Q: The target is an HTH arsR-type domain-containing protein from Verrucomicrobiales, and this sequence may be one domain of it: MPADTVYAALGEPTRRRILQILSDGQPRTAGVLAGMVSKRLDATLKHLVGLRKAALVITADNTVDGRRQLYLLNPVIPVKPSAAGGRELDFGYCLMRC
The binder is an 81-residue minibinder, and it starts as: SSLSDAEYIAKVIAIIKQFIEYFKEIKKAKKAANGGGDDDDEDDDDDIEFLEEFVKNVDSVDDAKTALKNARKIHRKYLKA
Structures and binding outcomes alike are computer predictions, and none of them has been measured. The first variant puts leucine in place of Phe50, aspartate in place of Asn57 and lysine in place of Asn70. In the binder's second helix, Phe50 packs against the target's Asp42, Leu45 and Lys46, while Asn57 packs against the target's Ala30 and Leu45 and hydrogen-bonds to its Tyr71. In the third helix, Asn70 hydrogen-bonds to the target's Asp42. How should this variant be ranked against the running best in binding the target?

A: Far below it, by prediction. The model finds no reliable placement for the variant, so its new contacts can't be read. Leucine is smaller than phenylalanine and lacks the aromatic ring, which may contribute, but the three swaps can't be separated. The starting design remains the running best.

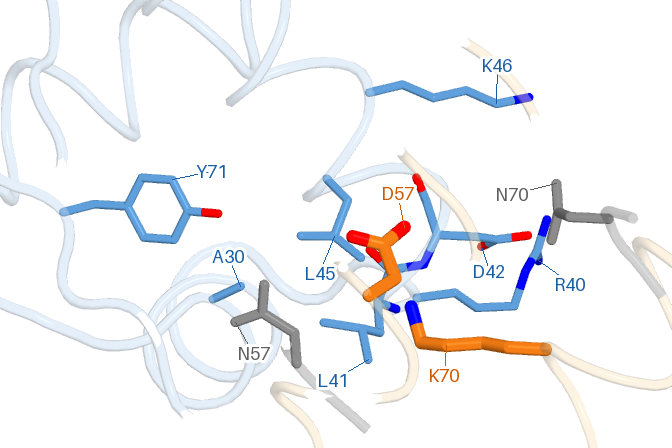
Aspartate in place of Asn57 and lysine in place of Asn70 (old side chains gray, new ones orange), laid onto the earlier design's pose near the target's Ala30, Asp42 and Tyr71 (blue). Throughout, dashed lines are the polar contacts of just the one model drawn; only those that persist from model to model count as bonds in the text.

Q: Next, tryptophan in place of Asp46, tryptophan in place of Phe54 and histidine in place of Lys56, all in the second helix. Asp46 forms a salt bridge with the target's Lys53, Phe54 packs on its Leu41, Asp42 and Leu45, and Lys56 only grazes Arg67, Arg68 and Gln69. True or false: these swaps would cost the binder some of its binding to the target?

A: True; binding is predicted to weaken. Trp46 packs on the target's Val49, Gly50 and Lys53, Trp54 keeps all three of Phe54's contacts, and His56 rests on Gln69. But the salt bridge from position 46 is gone, as is Asn70's hydrogen bond to the target's Asp42. Losing that charge pairing may be part of the cost. The starting design is kept.

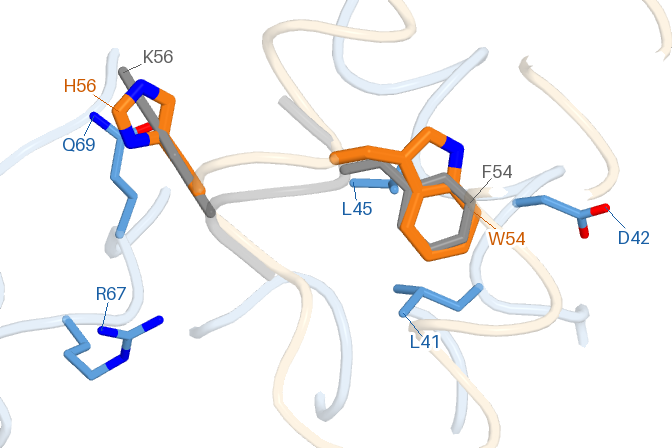
Tryptophan in place of Phe54 and histidine in place of Lys56, with the target's Leu41, Asp42, Leu45, Arg67 and Gln69.

Q: Now glutamine in place of Glu49 and lysine in place of Asn57. Glu49 forms a salt bridge with the target's Lys53, and Asn57 has the contacts already described. Weaker or stronger: the binder with this pair?

A: Much weaker, according to the prediction, and again without a dependable pose. Glutamine is close to glutamate in size but carries no charge, so it can't hold the salt bridge to Lys53; that probably hurts, though Lys57 may matter as much. Neither swap is carried forward.

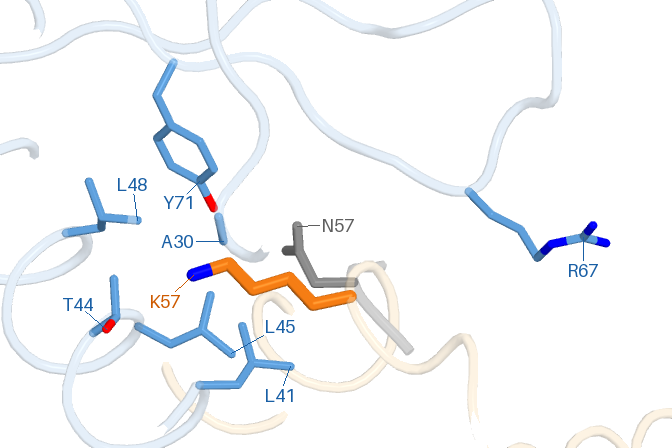
Lysine in place of Asn57, laid onto the earlier design's pose, with the target's Ala30, Leu45, Arg67 and Tyr71 among the residues drawn.

Q: Suppose someone swapped in tryptophan in place of Glu53 and leucine in place of Phe54. Glu53 packs on the target's Val49 and Tyr71, forms a salt bridge with Arg52 and hydrogen-bonds to Tyr71; Phe54 sits on Leu41, Asp42 and Leu45. Would that be an upgrade for binding?

A: No, a large downgrade is predicted. The variant's contacts can't be trusted enough to describe. Tryptophan has no negative charge to offer Arg52, a likely part of the loss, but the pair was changed together. The starting design still leads.

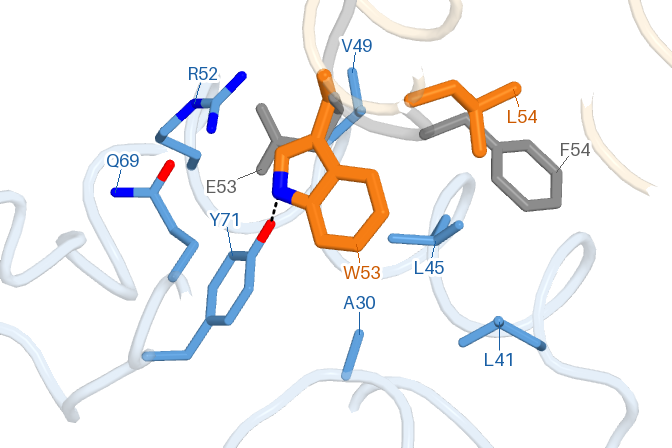
Tryptophan in place of Glu53 and leucine in place of Phe54, with the target's Leu45, Val49, Arg52 and Tyr71 among the residues drawn.

Q: The next variant has glutamate in place of Lys17, in the first helix, and aspartate in place of Asn70. Lys17 has no steady contact with the target; Asn70 hydrogen-bonds to its Asp42. Compare this variant with the running best: which binds the target more tightly?

A: The variant, by prediction, so both swaps are carried forward. The contacts don't explain it well. Glu17 still touches nothing on the target, and Asp70 puts a negative charge near the target's Asp42, normally unfavorable. Elsewhere, the binder's Glu42 gains a salt bridge with Lys53 and Asp46 packs on Val49 and Lys53, while Glu49 loses its salt bridge with Lys53 and Glu53 its salt bridge with Arg52.

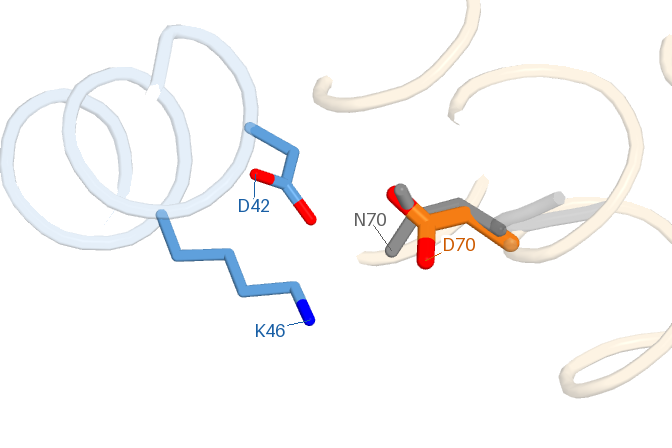
Aspartate in place of Asn70, with the target's Asp42 and Lys46.

Q: From that new running best, take tyrosine in place of Val58, in the loop after the second helix, and arginine in place of Asp70. Val58 barely meets the target's Leu41, and Asp70 faces the like charge of Asp42. How does this variant stack up against the running best on binding?

A: Far behind it, in the prediction, and with no trustworthy pose. Arginine's positive charge might be expected to suit Asp42, so the contacts offer no explanation, and Tyr58 can't be judged separately. Val58 and Asp70 stay.

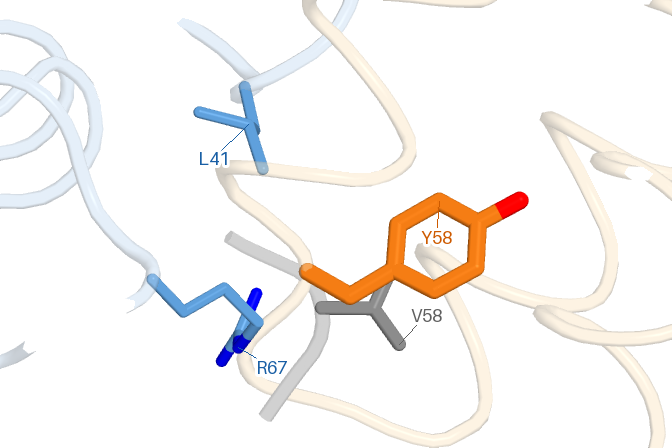
Tyrosine in place of Val58, with the target's Leu41 and Arg67.

Q: Now leucine in place of Phe50 and glutamine in place of Asn57. Phe50 still packs on the target's Asp42, Leu45 and Lys46; Asn57 now packs on Leu41 and Arg68. How should this variant be ranked against the running best in binding the target?

A: Below it, by prediction. Leu50 keeps Leu45 and Lys46 but loses Asp42. Gln57 looks well connected, with hydrogen bonds to the backbone of the target's Ala30 and Gln69 and packing on Ala30, Leu41, Leu45 and Arg68. The smaller side chain at position 50 may cost more than those contacts return. Phe50 and Asn57 are retained.

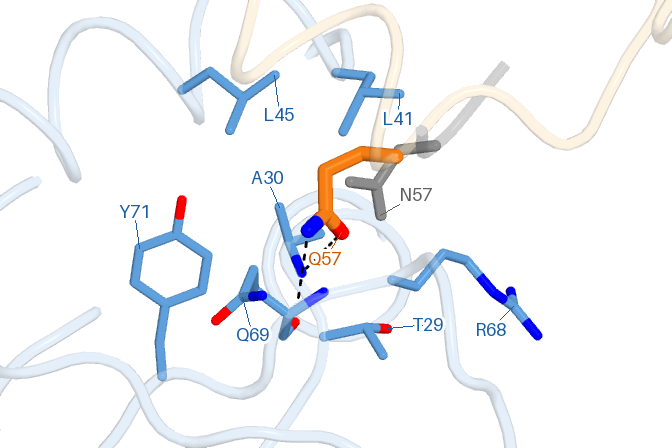
Glutamine in place of Asn57, with the target's Ala30, Leu41, Leu45, Arg68 and Gln69 among the residues drawn.

Q: Next, aspartate in place of Val55 and tyrosine in place of Asp70. Val55 lightly touches the target's Arg67, and Asp70 lies near Asp42. True or false: these swaps would cost the binder some of its binding?

A: True, a loss is predicted. Yet Tyr70 hydrogen-bonds to and packs on the target's Asp42 and Lys46, and Asp55 makes a backbone hydrogen bond to Arg67. Against that, Glu42 loses its salt bridge with Lys53, and Asp46 its packing on Val49 and Lys53. Those losses may outweigh the gains, but the contacts don't settle it. The running best is unchanged.

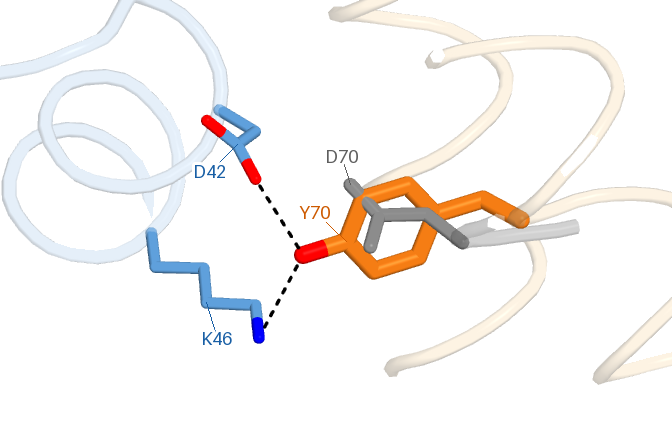
Tyrosine in place of Asp70, with the target's Asp42 and Lys46.

Q: Then lysine in place of Glu42, isoleucine in place of Glu53 and histidine in place of Phe54, all in the second helix. Glu42 forms a salt bridge with the target's Lys53; Glu53 packs on Leu45 and Gln69 and hydrogen-bonds to the backbone of Gln69; Phe54 packs on Leu41, Asp42 and Leu45. Weaker or stronger: the binder with these three?

A: Far weaker, as predicted, with no firm pose to interpret. Lys42 would bring a positive charge toward the target's positive Lys53, a plausible contributor, though the other two swaps can't be excluded. All three are dropped.

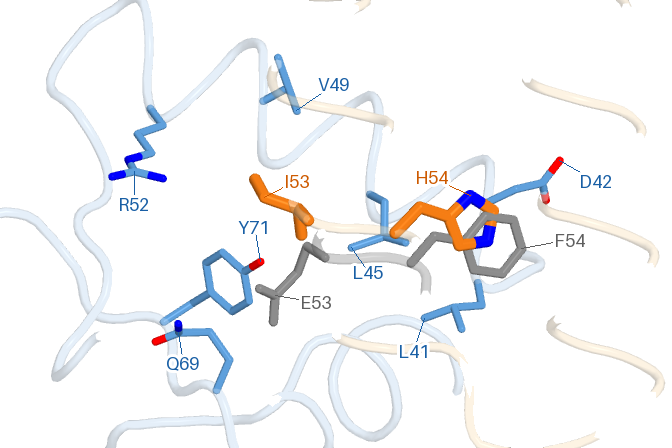
Isoleucine in place of Glu53 and histidine in place of Phe54, with the target's Leu41, Leu45, Arg52 and Gln69 among the residues drawn.

Q: Suppose someone swapped in asparagine in place of Glu49 and asparagine in place of Thr66. Glu49 now packs on the target's Val49 and Arg52 and forms a salt bridge with Arg52; Thr66, in the third helix, hydrogen-bonds to Arg40 and packs on Asp42. Would that be an upgrade for binding?

A: No, the prediction is a large downgrade. Asn49 has no steady contact with the target, and Asn66 only brushes Arg40. Glu53 regains its salt bridge with Arg52, which doesn't make up the difference. Losing the negative charge at position 49 is a likely factor, but Thr66 changed too. Both original residues stay.

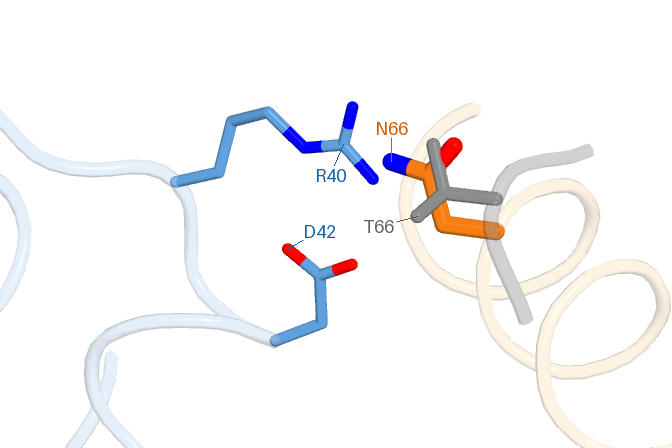
Asparagine in place of Thr66, with the target's Arg40 and Asp42.

Q: Now alanine in place of Phe54, leucine in place of Val55 and leucine in place of Asp63. Phe54 packs on the target's Leu41, Asp42 and Leu45, Val55 touches Arg67 lightly, and Asp63, in the third helix, packs on Leu41. Compare this variant with the running best: which binds the target more tightly?

A: The running best, by a wide predicted margin. Ala54 hardly reaches Leu45, while Leu55 and Leu63 touch what their predecessors touched. The likeliest reason is the missing bulk at position 54, though the swaps weren't separated. Nothing is carried forward.

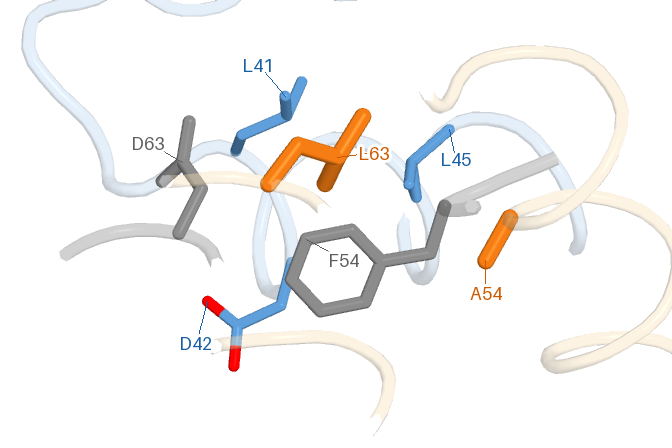
Alanine in place of Phe54 and leucine in place of Asp63, with the target's Leu41, Asp42 and Leu45.

Q: Next, serine in place of Asp46, aspartate in place of Glu53 and histidine in place of Asp70. Asp46 packs on the target's Val49 and Lys53 and forms a salt bridge with Lys53; Glu53 packs on Leu45 and Gln69 and hydrogen-bonds to Gln69's backbone; Asp70 sits by Asp42. How does this variant stack up against the running best on binding?

A: Ahead of it, by prediction, so all three swaps are kept. Ser46 makes only slight contact with Val49 and Lys53. Asp53, though, forms a salt bridge with Arg52 and hydrogen-bonds to Gln69 and Tyr71, and His70 hydrogen-bonds to Asp42. Replacing a like-charge clash at position 70 may help, but credit can't be divided among the three.

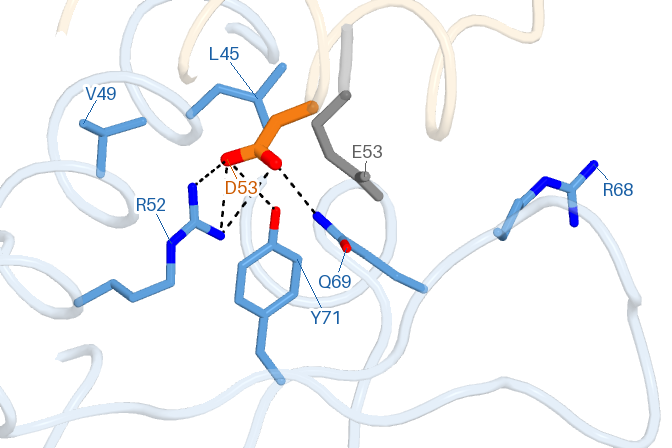
Aspartate in place of Glu53, with the target's Leu45, Arg52, Gln69 and Tyr71 among the residues drawn.

Q: On that design, try tyrosine in place of Asp53, leucine in place of Asn57 and glutamine in place of Asp59. Asp53 has the contacts just given. Asn57 hydrogen-bonds to the backbone of the target's Ala30 and packs on Ala30 and Leu41; Asp59, in the loop, forms salt bridges with Arg67 and Arg68. How should this variant be ranked against the running best in binding the target?

A: Far below it, the prediction says, with no usable pose. Two negative charges that face the target's arginines are removed, which probably matters, though Leu57 is also new. The running best holds.

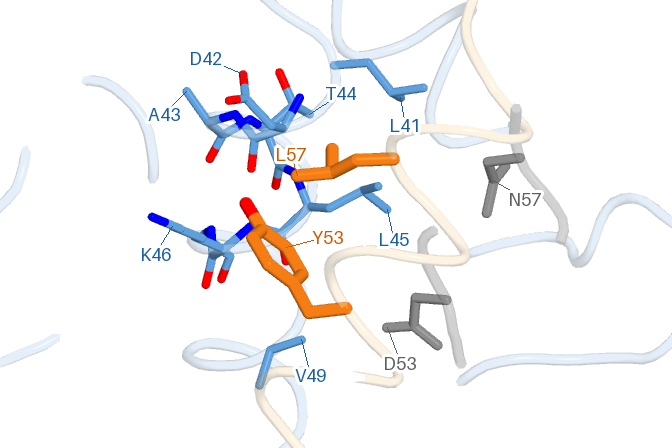
Leucine in place of Asn57 and tyrosine in place of Asp53, laid onto the earlier design's pose, with the target's Leu41, Leu45, Lys46 and Val49 among the residues drawn.

Q: Now leucine in place of Phe50 and arginine in place of Asp53. Phe50 packs on the target's Asp42, Leu45 and Lys46; Asp53 pairs with Arg52 and hydrogen-bonds to Gln69 and Tyr71. True or false: these swaps would cost the binder some of its binding?

A: True, and the predicted loss is large. Arg53 packs on Leu45 and still hydrogen-bonds to Gln69, but it sets a positive charge close to the target's Arg52, a likely source of trouble. Leu50 again loses Asp42, so it may share the blame. Phe50 and Asp53 remain.

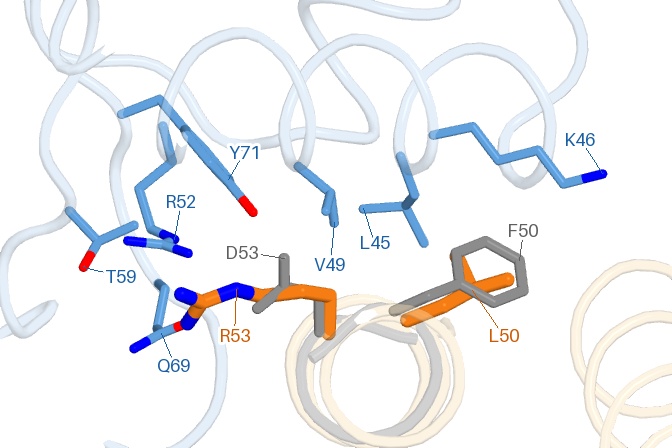
Arginine in place of Asp53 and leucine in place of Phe50, with the target's Leu45, Lys46, Arg52 and Gln69 among the residues drawn.

Q: Next, tyrosine in place of Ser46 and glutamate in place of Asp63. Ser46 barely meets the target's Val49 and Lys53; Asp63 packs on Leu41. Weaker or stronger: the binder with this pair?

A: Stronger, by prediction, and both swaps are carried forward. Tyr46 packs on Val49 and Lys53 and hydrogen-bonds to the backbone of the target's Lys46. Glu63 keeps the contact with Leu41. The larger aromatic side chain at position 46 plausibly helps, though Glu63 came with it.

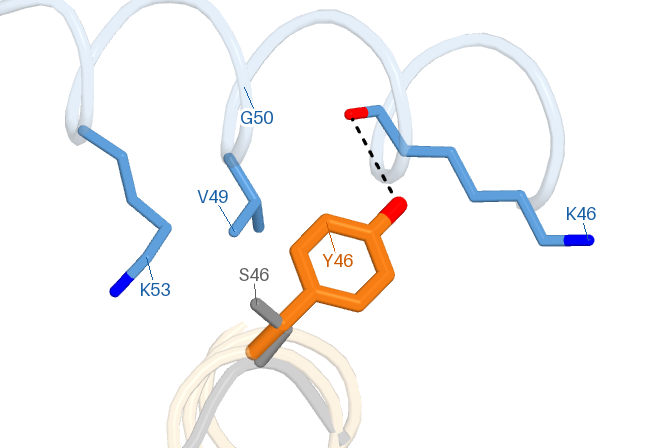
Tyrosine in place of Ser46, with the target's Lys46, Val49, Gly50 and Lys53.

Q: Suppose someone swapped in leucine in place of Phe50, alanine in place of Val55 and asparagine in place of Lys56. Phe50 packs on the target's Asp42, Leu45 and Lys46; Val55 and Lys56 each make a backbone hydrogen bond to Arg67, and Lys56 also packs on Gln69. Would that be an upgrade for binding?

A: No, a downgrade is predicted. Leu50 packs on Leu45, Lys46 and Val49 but not Asp42. Ala55 only skims Arg67, and Asn56 keeps Gln69 alone, so both backbone hydrogen bonds are lost. Those losses may explain the drop, but not which swap matters most. The running best stands.

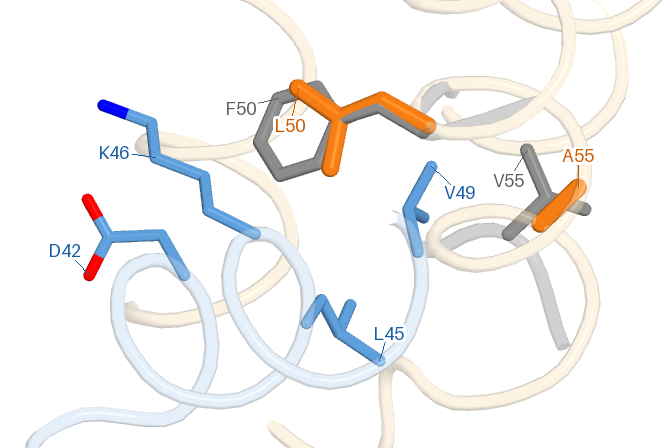
Leucine in place of Phe50 and alanine in place of Val55, with the target's Asp42, Leu45, Lys46 and Val49.

Q: Which design is the overall best, and how does it differ from the start?

A: It is the variant that brought in Tyr46 and Glu63, predicted to bind far better than the starting design. It carries Glu17, Tyr46, Asp53, Glu63 and His70, and its sequence is: SSLSDAEYIAKVIAIIEQFIEYFKEIKKAKKAANGGGDDDDEDDDYDIEFLEDFVKNVDSVDEAKTALKHARKIHRKYLKA

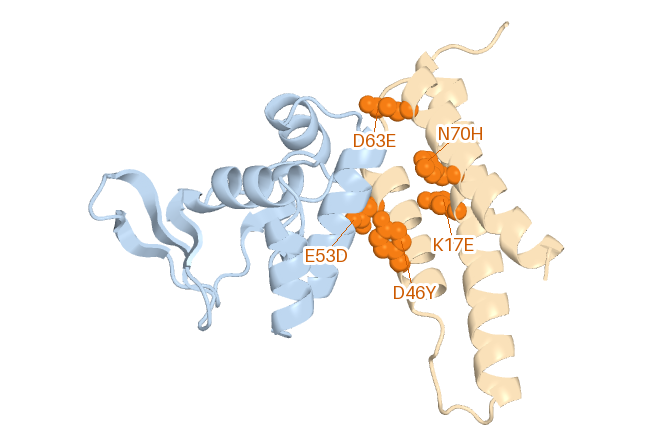
The whole final complex, with the target in pale blue, the binder in pale orange and the side chains that differ from the start as orange spheres.

Q: What does this target want from a binder?

A: The predictions favor a second helix that combines aromatic bulk with negative charge. Phe50 and Phe54 cover the target's Leu45 and Asp42, with Phe54 also reaching Leu41. Every replacement tried at either position came in a losing variant, though never alone, so keeping both is the safer choice.

Around them, negative side chains suit the target's basic residues: Glu49 faces Arg52 and Lys53, Asp53 faces Arg52, and Asp59 faces Arg67 and Arg68. Avoid neutral residues at 49, and neutral or positive ones at 53; every such variant lost, always with other swaps present. The case for Asp59 rests on one combined variant.

At position 46, tyrosine is favored in the final setting, while tryptophan lost in a different one. Asn57 is best left alone, since charged, longer and greasy replacements all appeared in losing variants. Thr66 likewise merits keeping, on thinner evidence.

At position 70, histidine offers the target's Asp42 a hydrogen bond. Lysine, arginine and tyrosine all fell in losing combinations, so neither positive charge nor extra contacts there guarantee a gain. Glu17 touches nothing on the target, and its part in the improvement remains unexplained.